# Substitutions in a nanobody against UPF0102 protein CSB33_01035

The target, bacterial UPF0102 protein CSB33_01035 (possibly one domain of it): MTALSRDFGRRCEERAAAWLAEQGYEILERNYVTPLGEIDLIARDRDVTVFIEVKARRDTRFGHPKQAVNRRKQEKLRRAGLFYLKSVQKTGCRMRFDVVAMIVPETGAPQMELIRNAF

The starting nanobody: QVQLVESGGGLVQVGGSLRLSCVVSGSIRSLGLMGWYRQAPGKRREMVADIQRSGSTNYAGSVKGRFTISRDNAKKTSYLQMNNVKPEDTGVYYCRLLSRGDYWGQGTQVTVSS

Predicted complex (target, then binder):
């Protein structure tokens, strides 16, 4: 991963966090690191703890970004999410996995899509 | 209505120290991610540090080892301890809260003089 690619991803995650906050999510963690992997964003939507994957691209020439998260990533996120809930003593709380898909043109505003309960 | 009020800015000599505070007021049930950003004249606002609900922290490389962010949830306050300040630390410092909204303070000026 290049320095520019890492910087782009981090800026997209910040944009997603701000956008989700405006949608009523309470942003709890960003780039949360666990032994089982990193979670892009952790938020609360009412009484649900939401683990969020941010999928961003600069260009739509090859179609819109695929919103699906592959099975291996899903399993890692489920385990990392459970690790988080244990660490904050909330293992009985409801959890959900959302995806934010975004297209970021060189100029103009990003196109944002929220997929609730993505898996 | 949620309000963020920074304090503690001012003039500080190179190598000196300064502590910024940000108090969150208004009807908010819980605090999410709290952060500090800065903006020098003619530059974009940049992240300095943030502190997550878990207590985990992130720092910009230019301030790591010199600045420390902390929070006191009971007082709804975040702090930025600035040590060994340099001329490039001059700018307006803004606190930020990401909760059920993206909230910013009005900013406090920090000026580092030789």
């Amino acid at each position: 991963m290049t320095a520019l690619s890492r910087d782009f991803g981090r800026r997209c995650e910040e944009r997603a966090a701000a956008w989700l906050a405006e949608q009523g999510y309470e942003i709890l963690e960003r780039n949360y690191v666990t032994p089982l992997g990193e979670i892009d964003l952790i938020a609360r939507d009412r009484d649900v703890t939401v683990f969020i994957e941010v999928k961003a691209r600069r260009d739509t020439r090859f179609g819109h970004p695929k919103q699906a998260v592959n099975r291996r990533k899903q399993e890692k996120l489920r385990r990392a999410g459970l690790f988080y809930l244990k660490s904050v003593q909330k293992t009985g709380c409801r959890m959900r996995f959302d995806v934010v898909a975004m297209i970021v043109p060189e100029t103009g505003a990003p196109q944002m899509e929220l997929i609730r309960n993505a898996f | 209505q949620v309000q963020l009020v920074e304090s503690g800015g001012g003039l500080v000599q190179v190598g000196g120290s300064l502590r910024l505070s940000c108090v969150v007021s208004g009807s908010i049930r819980s605090l999410g991610l709290m952060g500090w950003y800065r903006q020098a004249p003619g530059k974009r606002r940049e992240m300095v540090a943030d502190i997550q609900r878990s207590g985990s922290t992130n720092y910009a490389g230019s301030v790591k080892g010199r600045f420390t962010i902390s929070r006191d949830n009971a007082k709804k306050t975040s702090y930025l301890q600035m040590n060994n300040v340099k001329p490039e630390d001059t700018g307006v410092y803004y606190c930020r809260l990401l909760s059920r909204g993206d909230y910013w303070g009005q900013g406090t000026q920090v000026t580092v003089s030789s």

The target site spans a helix face from Glu14 to Glu22, a strand from Glu26 to Arg30, and nearby Arg44, mixing charged side chains with hydrophobic Ile27 and Leu28. The nanobody's CDR1 and CDR2 loops meet the strand, while CDR3 also reaches the helix.

Numbering is sequential along each chain, not by an antibody scheme. Each variant modifies the incumbent, the best nanobody so far, and is compared with it. All structures and binding changes here are a model's predictions, not observations.

## Phe31, Tyr53 and Asp98

Phenylalanine in place of Leu31, tyrosine in place of Arg53 and aspartate in place of Leu98 give a far poorer predicted binder, with no reliable pose. In the incumbent, Leu31 grazes target Glu26, Arg53 forms a salt bridge with it, and Leu98 rests on target Ile27. Putting a charge against isoleucine is plausibly costly, but the three effects cannot be separated.

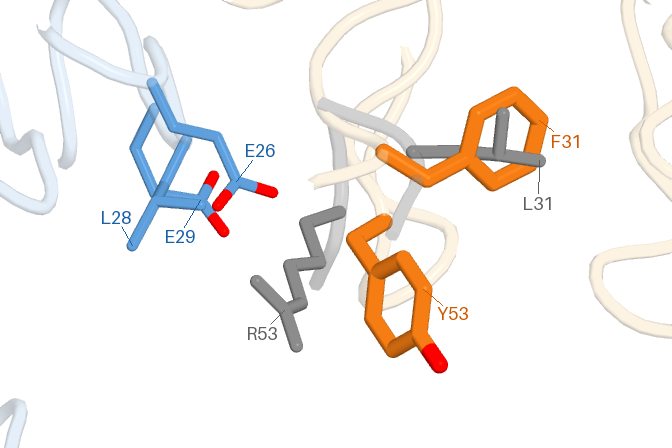
Tyr53 and Phe31, overlaid on the incumbent's pose near target Glu26, Leu28 and Glu29, with old side chains gray, new ones orange and target residues blue. These views use one predicted model apiece and draw its polar contacts as dashes; only those that persist from model to model count as bonds in the text.

## Tyr30

Tyrosine in place of Ser30 is predicted to diminish binding sharply. The CDR1 serine hydrogen-bonds to target Glu26, whereas the variant cannot be placed dependably. Tyrosine's hydroxyl sits much farther from the backbone, probably too far to serve the same role.

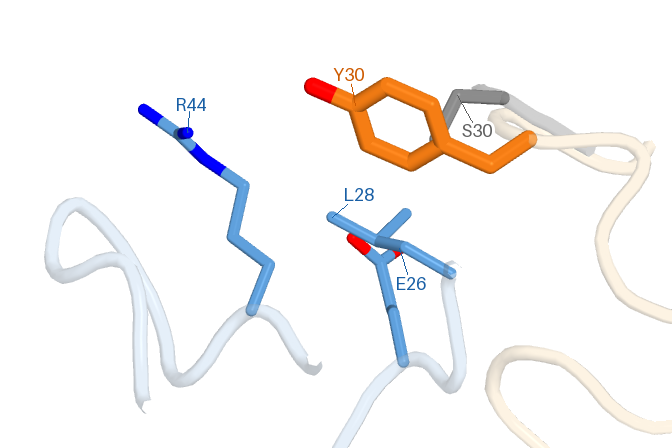
Tyrosine at position 30, with target Glu26, Leu28 and Arg44.

## Ser100

With serine in place of Arg100, the nanobody is predicted to bind much more weakly. The CDR3 arginine lies against target Glu26, and without it no clear pose emerges. Serine presumably lacks the reach to cover that surface.

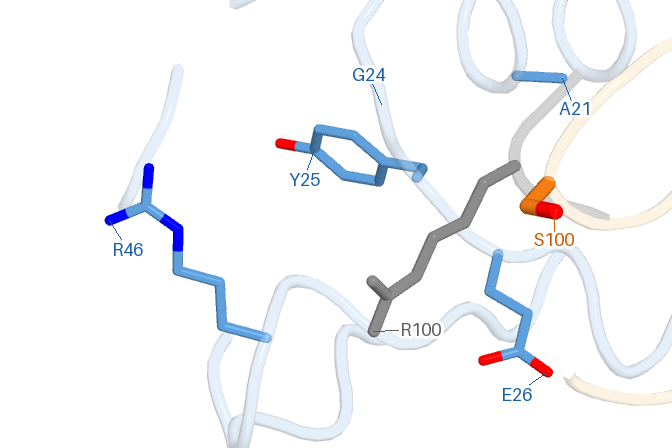
Serine at position 100, with target Gly24, Tyr25 and Glu26.

## Val101

Valine in place of Gly101 makes a much poorer predicted binder. The glycine shares a backbone hydrogen bond with Ala21 on the target helix. The variant's placement is uncertain, but so close an approach may leave no room for a side chain.

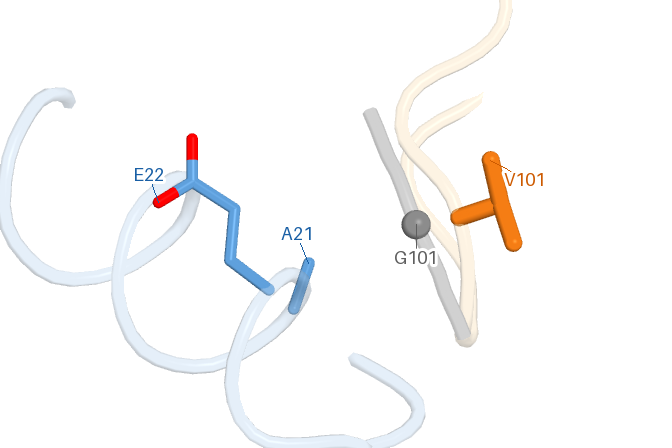
Valine at position 101, with target Ala21 and Glu22.

## Arg32, Glu50 and Thr99

Arginine in place of Gly32, glutamate in place of Asp50 and threonine in place of Ser99 are together predicted to diminish binding greatly. Gly32 and Ser99 skim target Glu26 and Ile27, and Asp50 just reaches target Arg30. Every replacement is larger, so crowding is possible, though no trustworthy pose confirms it.

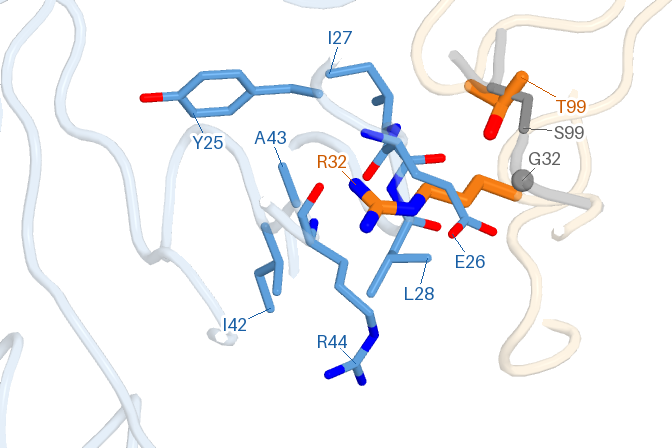
Arg32 and Thr99, overlaid on the incumbent's pose near target Glu26, Ile27 and Leu28.

## Tyr52

Tyrosine in place of Gln52 is predicted to bind more weakly. The CDR2 glutamine nestles against target Glu29 and Arg30 and hydrogen-bonds to the latter's backbone. The variant has no settled pose, and a rigid ring may be unable to mimic that flexible amide.

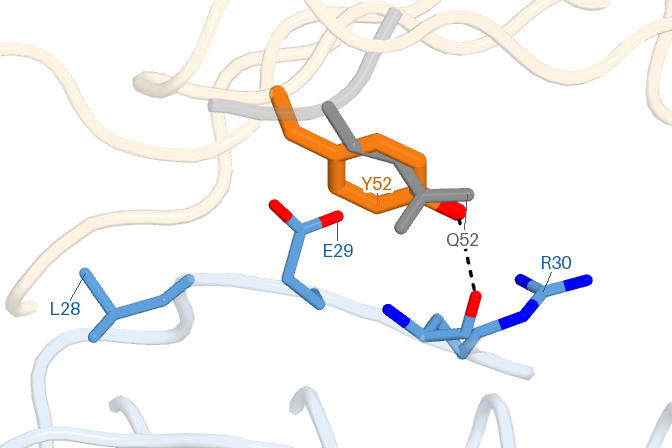
Tyrosine at position 52, with target Leu28, Glu29 and Arg30.

## Asn50

Asparagine in place of Asp50 yields a poorer predicted binder, whose position on the target is unresolved. Aspartate only brushes target Arg30, but the substitution keeps its shape while removing its charge, suggesting that attraction to the arginine matters.

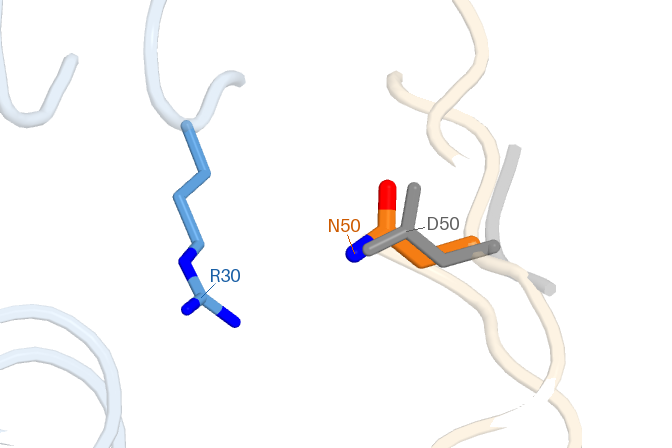
Asparagine at position 50, with target Arg30.

## Lys58

With lysine in place of Asn58, the variant is predicted to bind more tightly and becomes the incumbent. The CDR2 asparagine has no consistent target contact, while the longer lysine lightly touches target Arg30 and Asn31. Binder Leu33 also gains packing against target Ile27. The benefit may be indirect, since a positive charge beside arginine does not explain it.

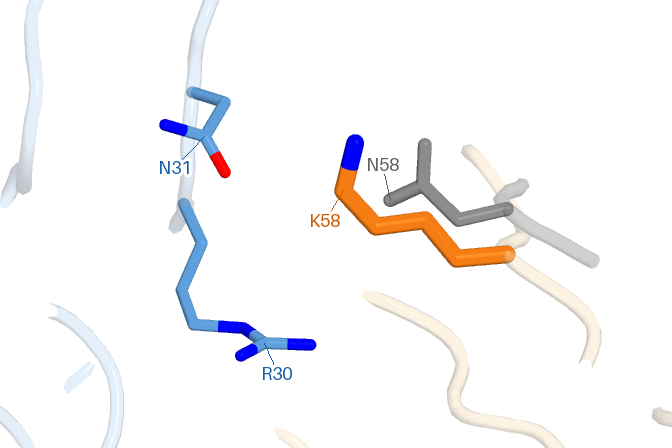
Lysine at position 58, with target Arg30 and Asn31.

## His98

Histidine in place of Leu98 is predicted to diminish binding. In the new incumbent, leucine sits against target Ala18, Ala21 and Ile27, with a backbone hydrogen bond to Ile27. Histidine keeps these contacts and adds target Ala17, but its polar ring probably suits this hydrophobic patch less well. Binder Arg29 also comes near the like-charged target Arg44.

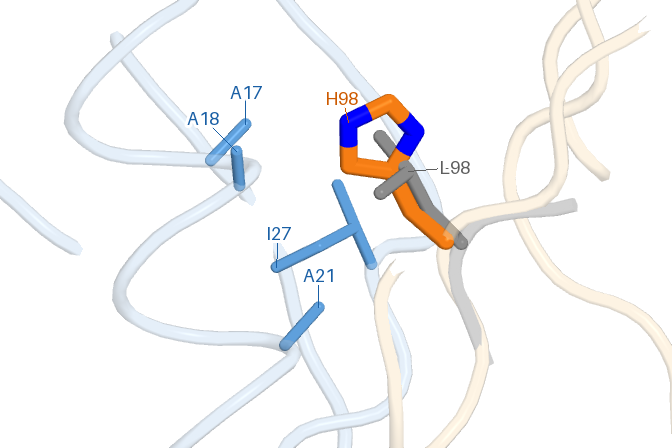
Histidine at position 98, with target Ala17, Ala18, Ala21 and Ile27.

## Lys32

Lysine in place of Gly32 is a far poorer predicted binder, lacking a credible pose. Glycine makes only glancing contact with target Glu26 and Ile27. Lysine could in principle pair with the glutamate, so the result suggests that space or backbone flexibility matters more here.

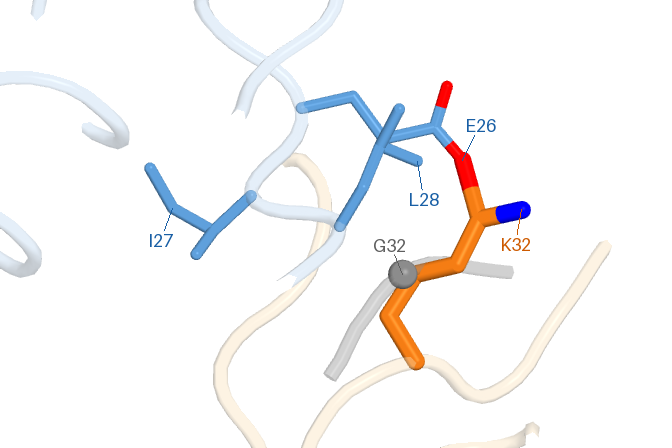
Lysine at position 32, with target Glu26, Ile27 and Leu28.

## Phe101

Phenylalanine in place of Gly101 is predicted to bind far more weakly. No firm pose remains in which to find the backbone hydrogen bond to target Ala21. As with valine, bulk probably obstructs the approach to the helix.

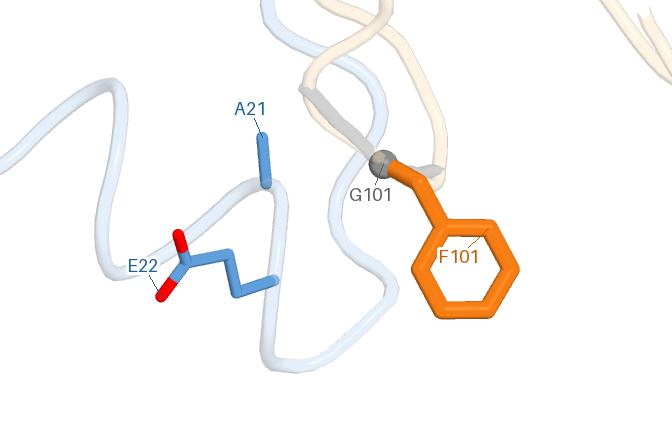
Phe101, overlaid on the incumbent's pose near target Ala21 and Glu22.

## Asp32, Glu50 and Lys53

Aspartate in place of Gly32, glutamate in place of Asp50 and lysine in place of Arg53 produce a much poorer predicted binder that cannot be reliably positioned. The incumbent's Asp50 now forms a salt bridge with target Arg30, as Arg53 does with target Glu26. Both charges are conserved, but their geometry changes, and Asp32 adds an acid near Glu26. Any of these could be responsible.

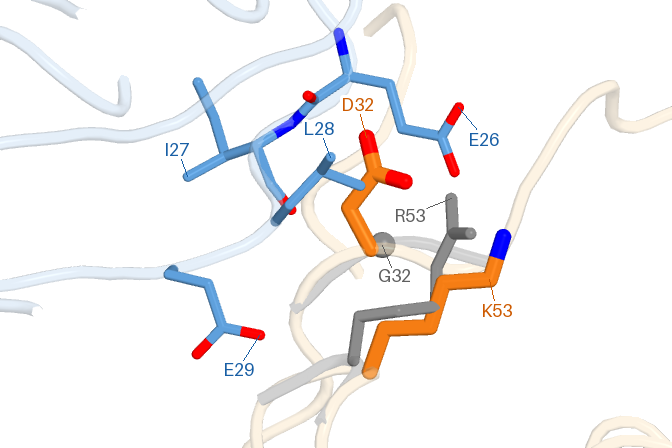
Lys53 and Asp32, overlaid on the incumbent's pose along target Glu26 to Glu29.

## Arg58, Ile98 and Tyr101

Arginine in place of Lys58, isoleucine in place of Leu98 and tyrosine in place of Gly101 are predicted to diminish binding severely, leaving the pose undetermined. They alter the light contact with target Arg30, the hydrophobic packing at target Ile27 and the approach to target Ala21. Earlier results make Tyr101 a suspect, without clearing the others.

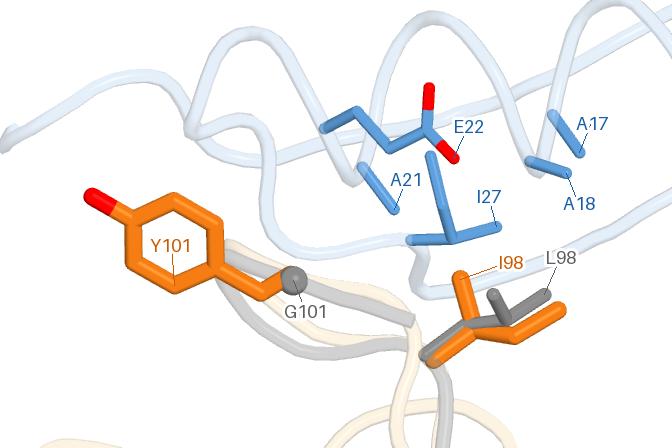
Ile98 and Tyr101, overlaid on the incumbent's pose near target Ala18, Ala21 and Ile27.

## Ser53

Serine in place of Arg53 is predicted to boost binding greatly, and this variant is the new incumbent. Serine gives up the salt bridge with target Glu26, but keeps the packing and backbone hydrogen bond with target Leu28 and adds a hydrogen bond to target Glu29. It also removes a positive charge near target Arg44, a repulsion that may have outweighed the salt bridge. Elsewhere, binder Arg29 gains a hydrogen bond to the backbone of target Arg46.

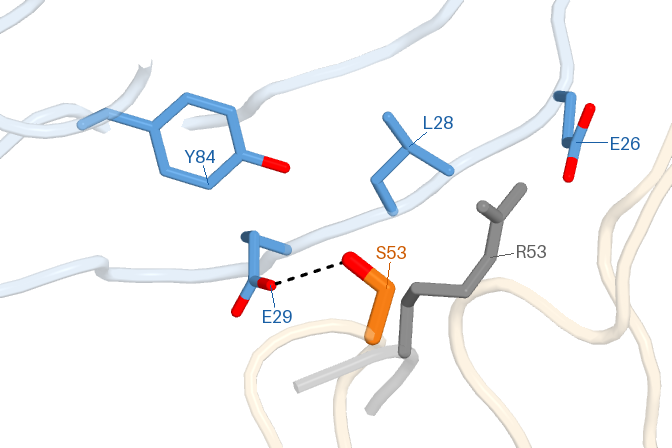
Serine at position 53, with target Glu26, Leu28 and Glu29.

## Thr30, Asn54 and Leu102

With threonine in place of Ser30, asparagine in place of Ser54 and leucine in place of Asp102, the variant is predicted to bind much more weakly. The original residues hydrogen-bond to target Glu26, Glu29 and Glu22 respectively, Asp102 through its backbone and despite their shared charge. Larger side chains may disturb these bonds, but without a convincing pose the cause stays open.

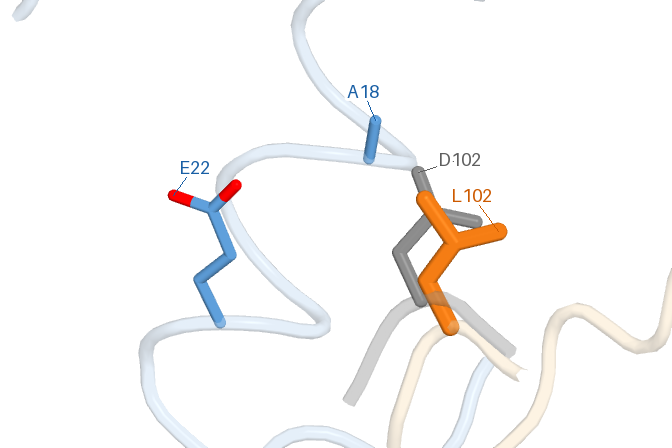
Leucine at position 102, with target Ala18 and Glu22.

## Ile31, Val53 and Asn102

Isoleucine in place of Leu31, valine in place of Ser53 and asparagine in place of Asp102 give a better predicted binder, and all three are kept. Ile31, like leucine, only grazes target Glu26. Val53 retains the contacts with target Leu28 but loses serine's bond to target Glu29. Neutral Asn102 hydrogen-bonds to and leans on target Glu22, ending the like-charge pairing.

The backbone of binder Gly32 gains a hydrogen bond to target Glu26, and Lys58 settles onto target Arg30, while binder Arg29 loses its bond to target Arg46. Charge relief may help, but no substitution can be credited alone.

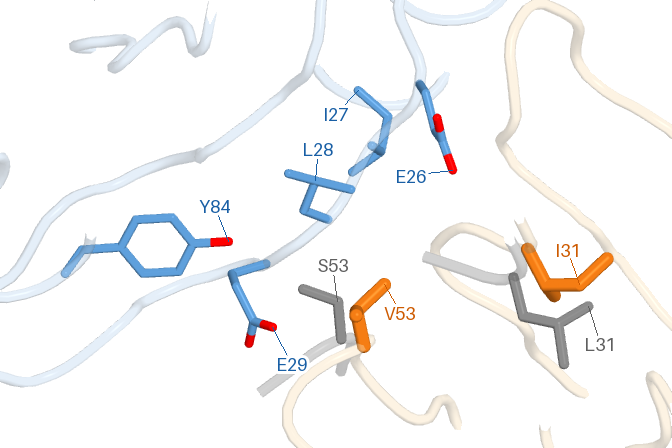
Val53 and Ile31, with target Glu26, Ile27, Leu28 and Glu29.

## What the target wants

The best design carries Ile31, Val53, Lys58 and Asn102. It has a confidently modelled interface and is predicted to bind far more tightly than the starting nanobody.

Its sequence: QVQLVESGGGLVQVGGSLRLSCVVSGSIRSIGLMGWYRQAPGKRREMVADIQVSGSTKYAGSVKGRFTISRDNAKKTSYLQMNNVKPEDTGVYYCRLLSRGNYWGQGTQVTVSS

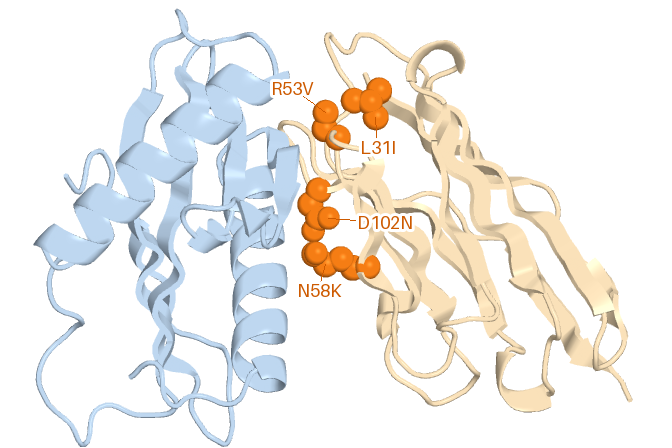
The final complex, with the target pale blue, the nanobody pale orange and side chains that differ from the start as orange spheres.

The predictions favor a binder that lies close along the target strand, with backbone hydrogen bonds from binder Arg100, Leu33, Leu98 and Val53 to target Tyr25, Ile27 and Leu28. Glycine at 32 and 101 appears to allow that fit, and Leu98 covers the hydrophobic patch between helix and strand.

Around this core, they favor short hydroxyl side chains at 30 and 54 for target Glu26 and Glu29, and Gln52, Asp50 and Lys58 around target Arg30. Position 53 suits a small, uncharged residue, while 100 prefers long arginine to serine. A neutral amide at 102 looks suitable beside target Glu22, though it is never tested alone.

The predictions argue against side chains at 32 or 101, tyrosine at 30 or 52, polar residues at 98, loss of the charge at 50, and arginine at 53 near target Arg44.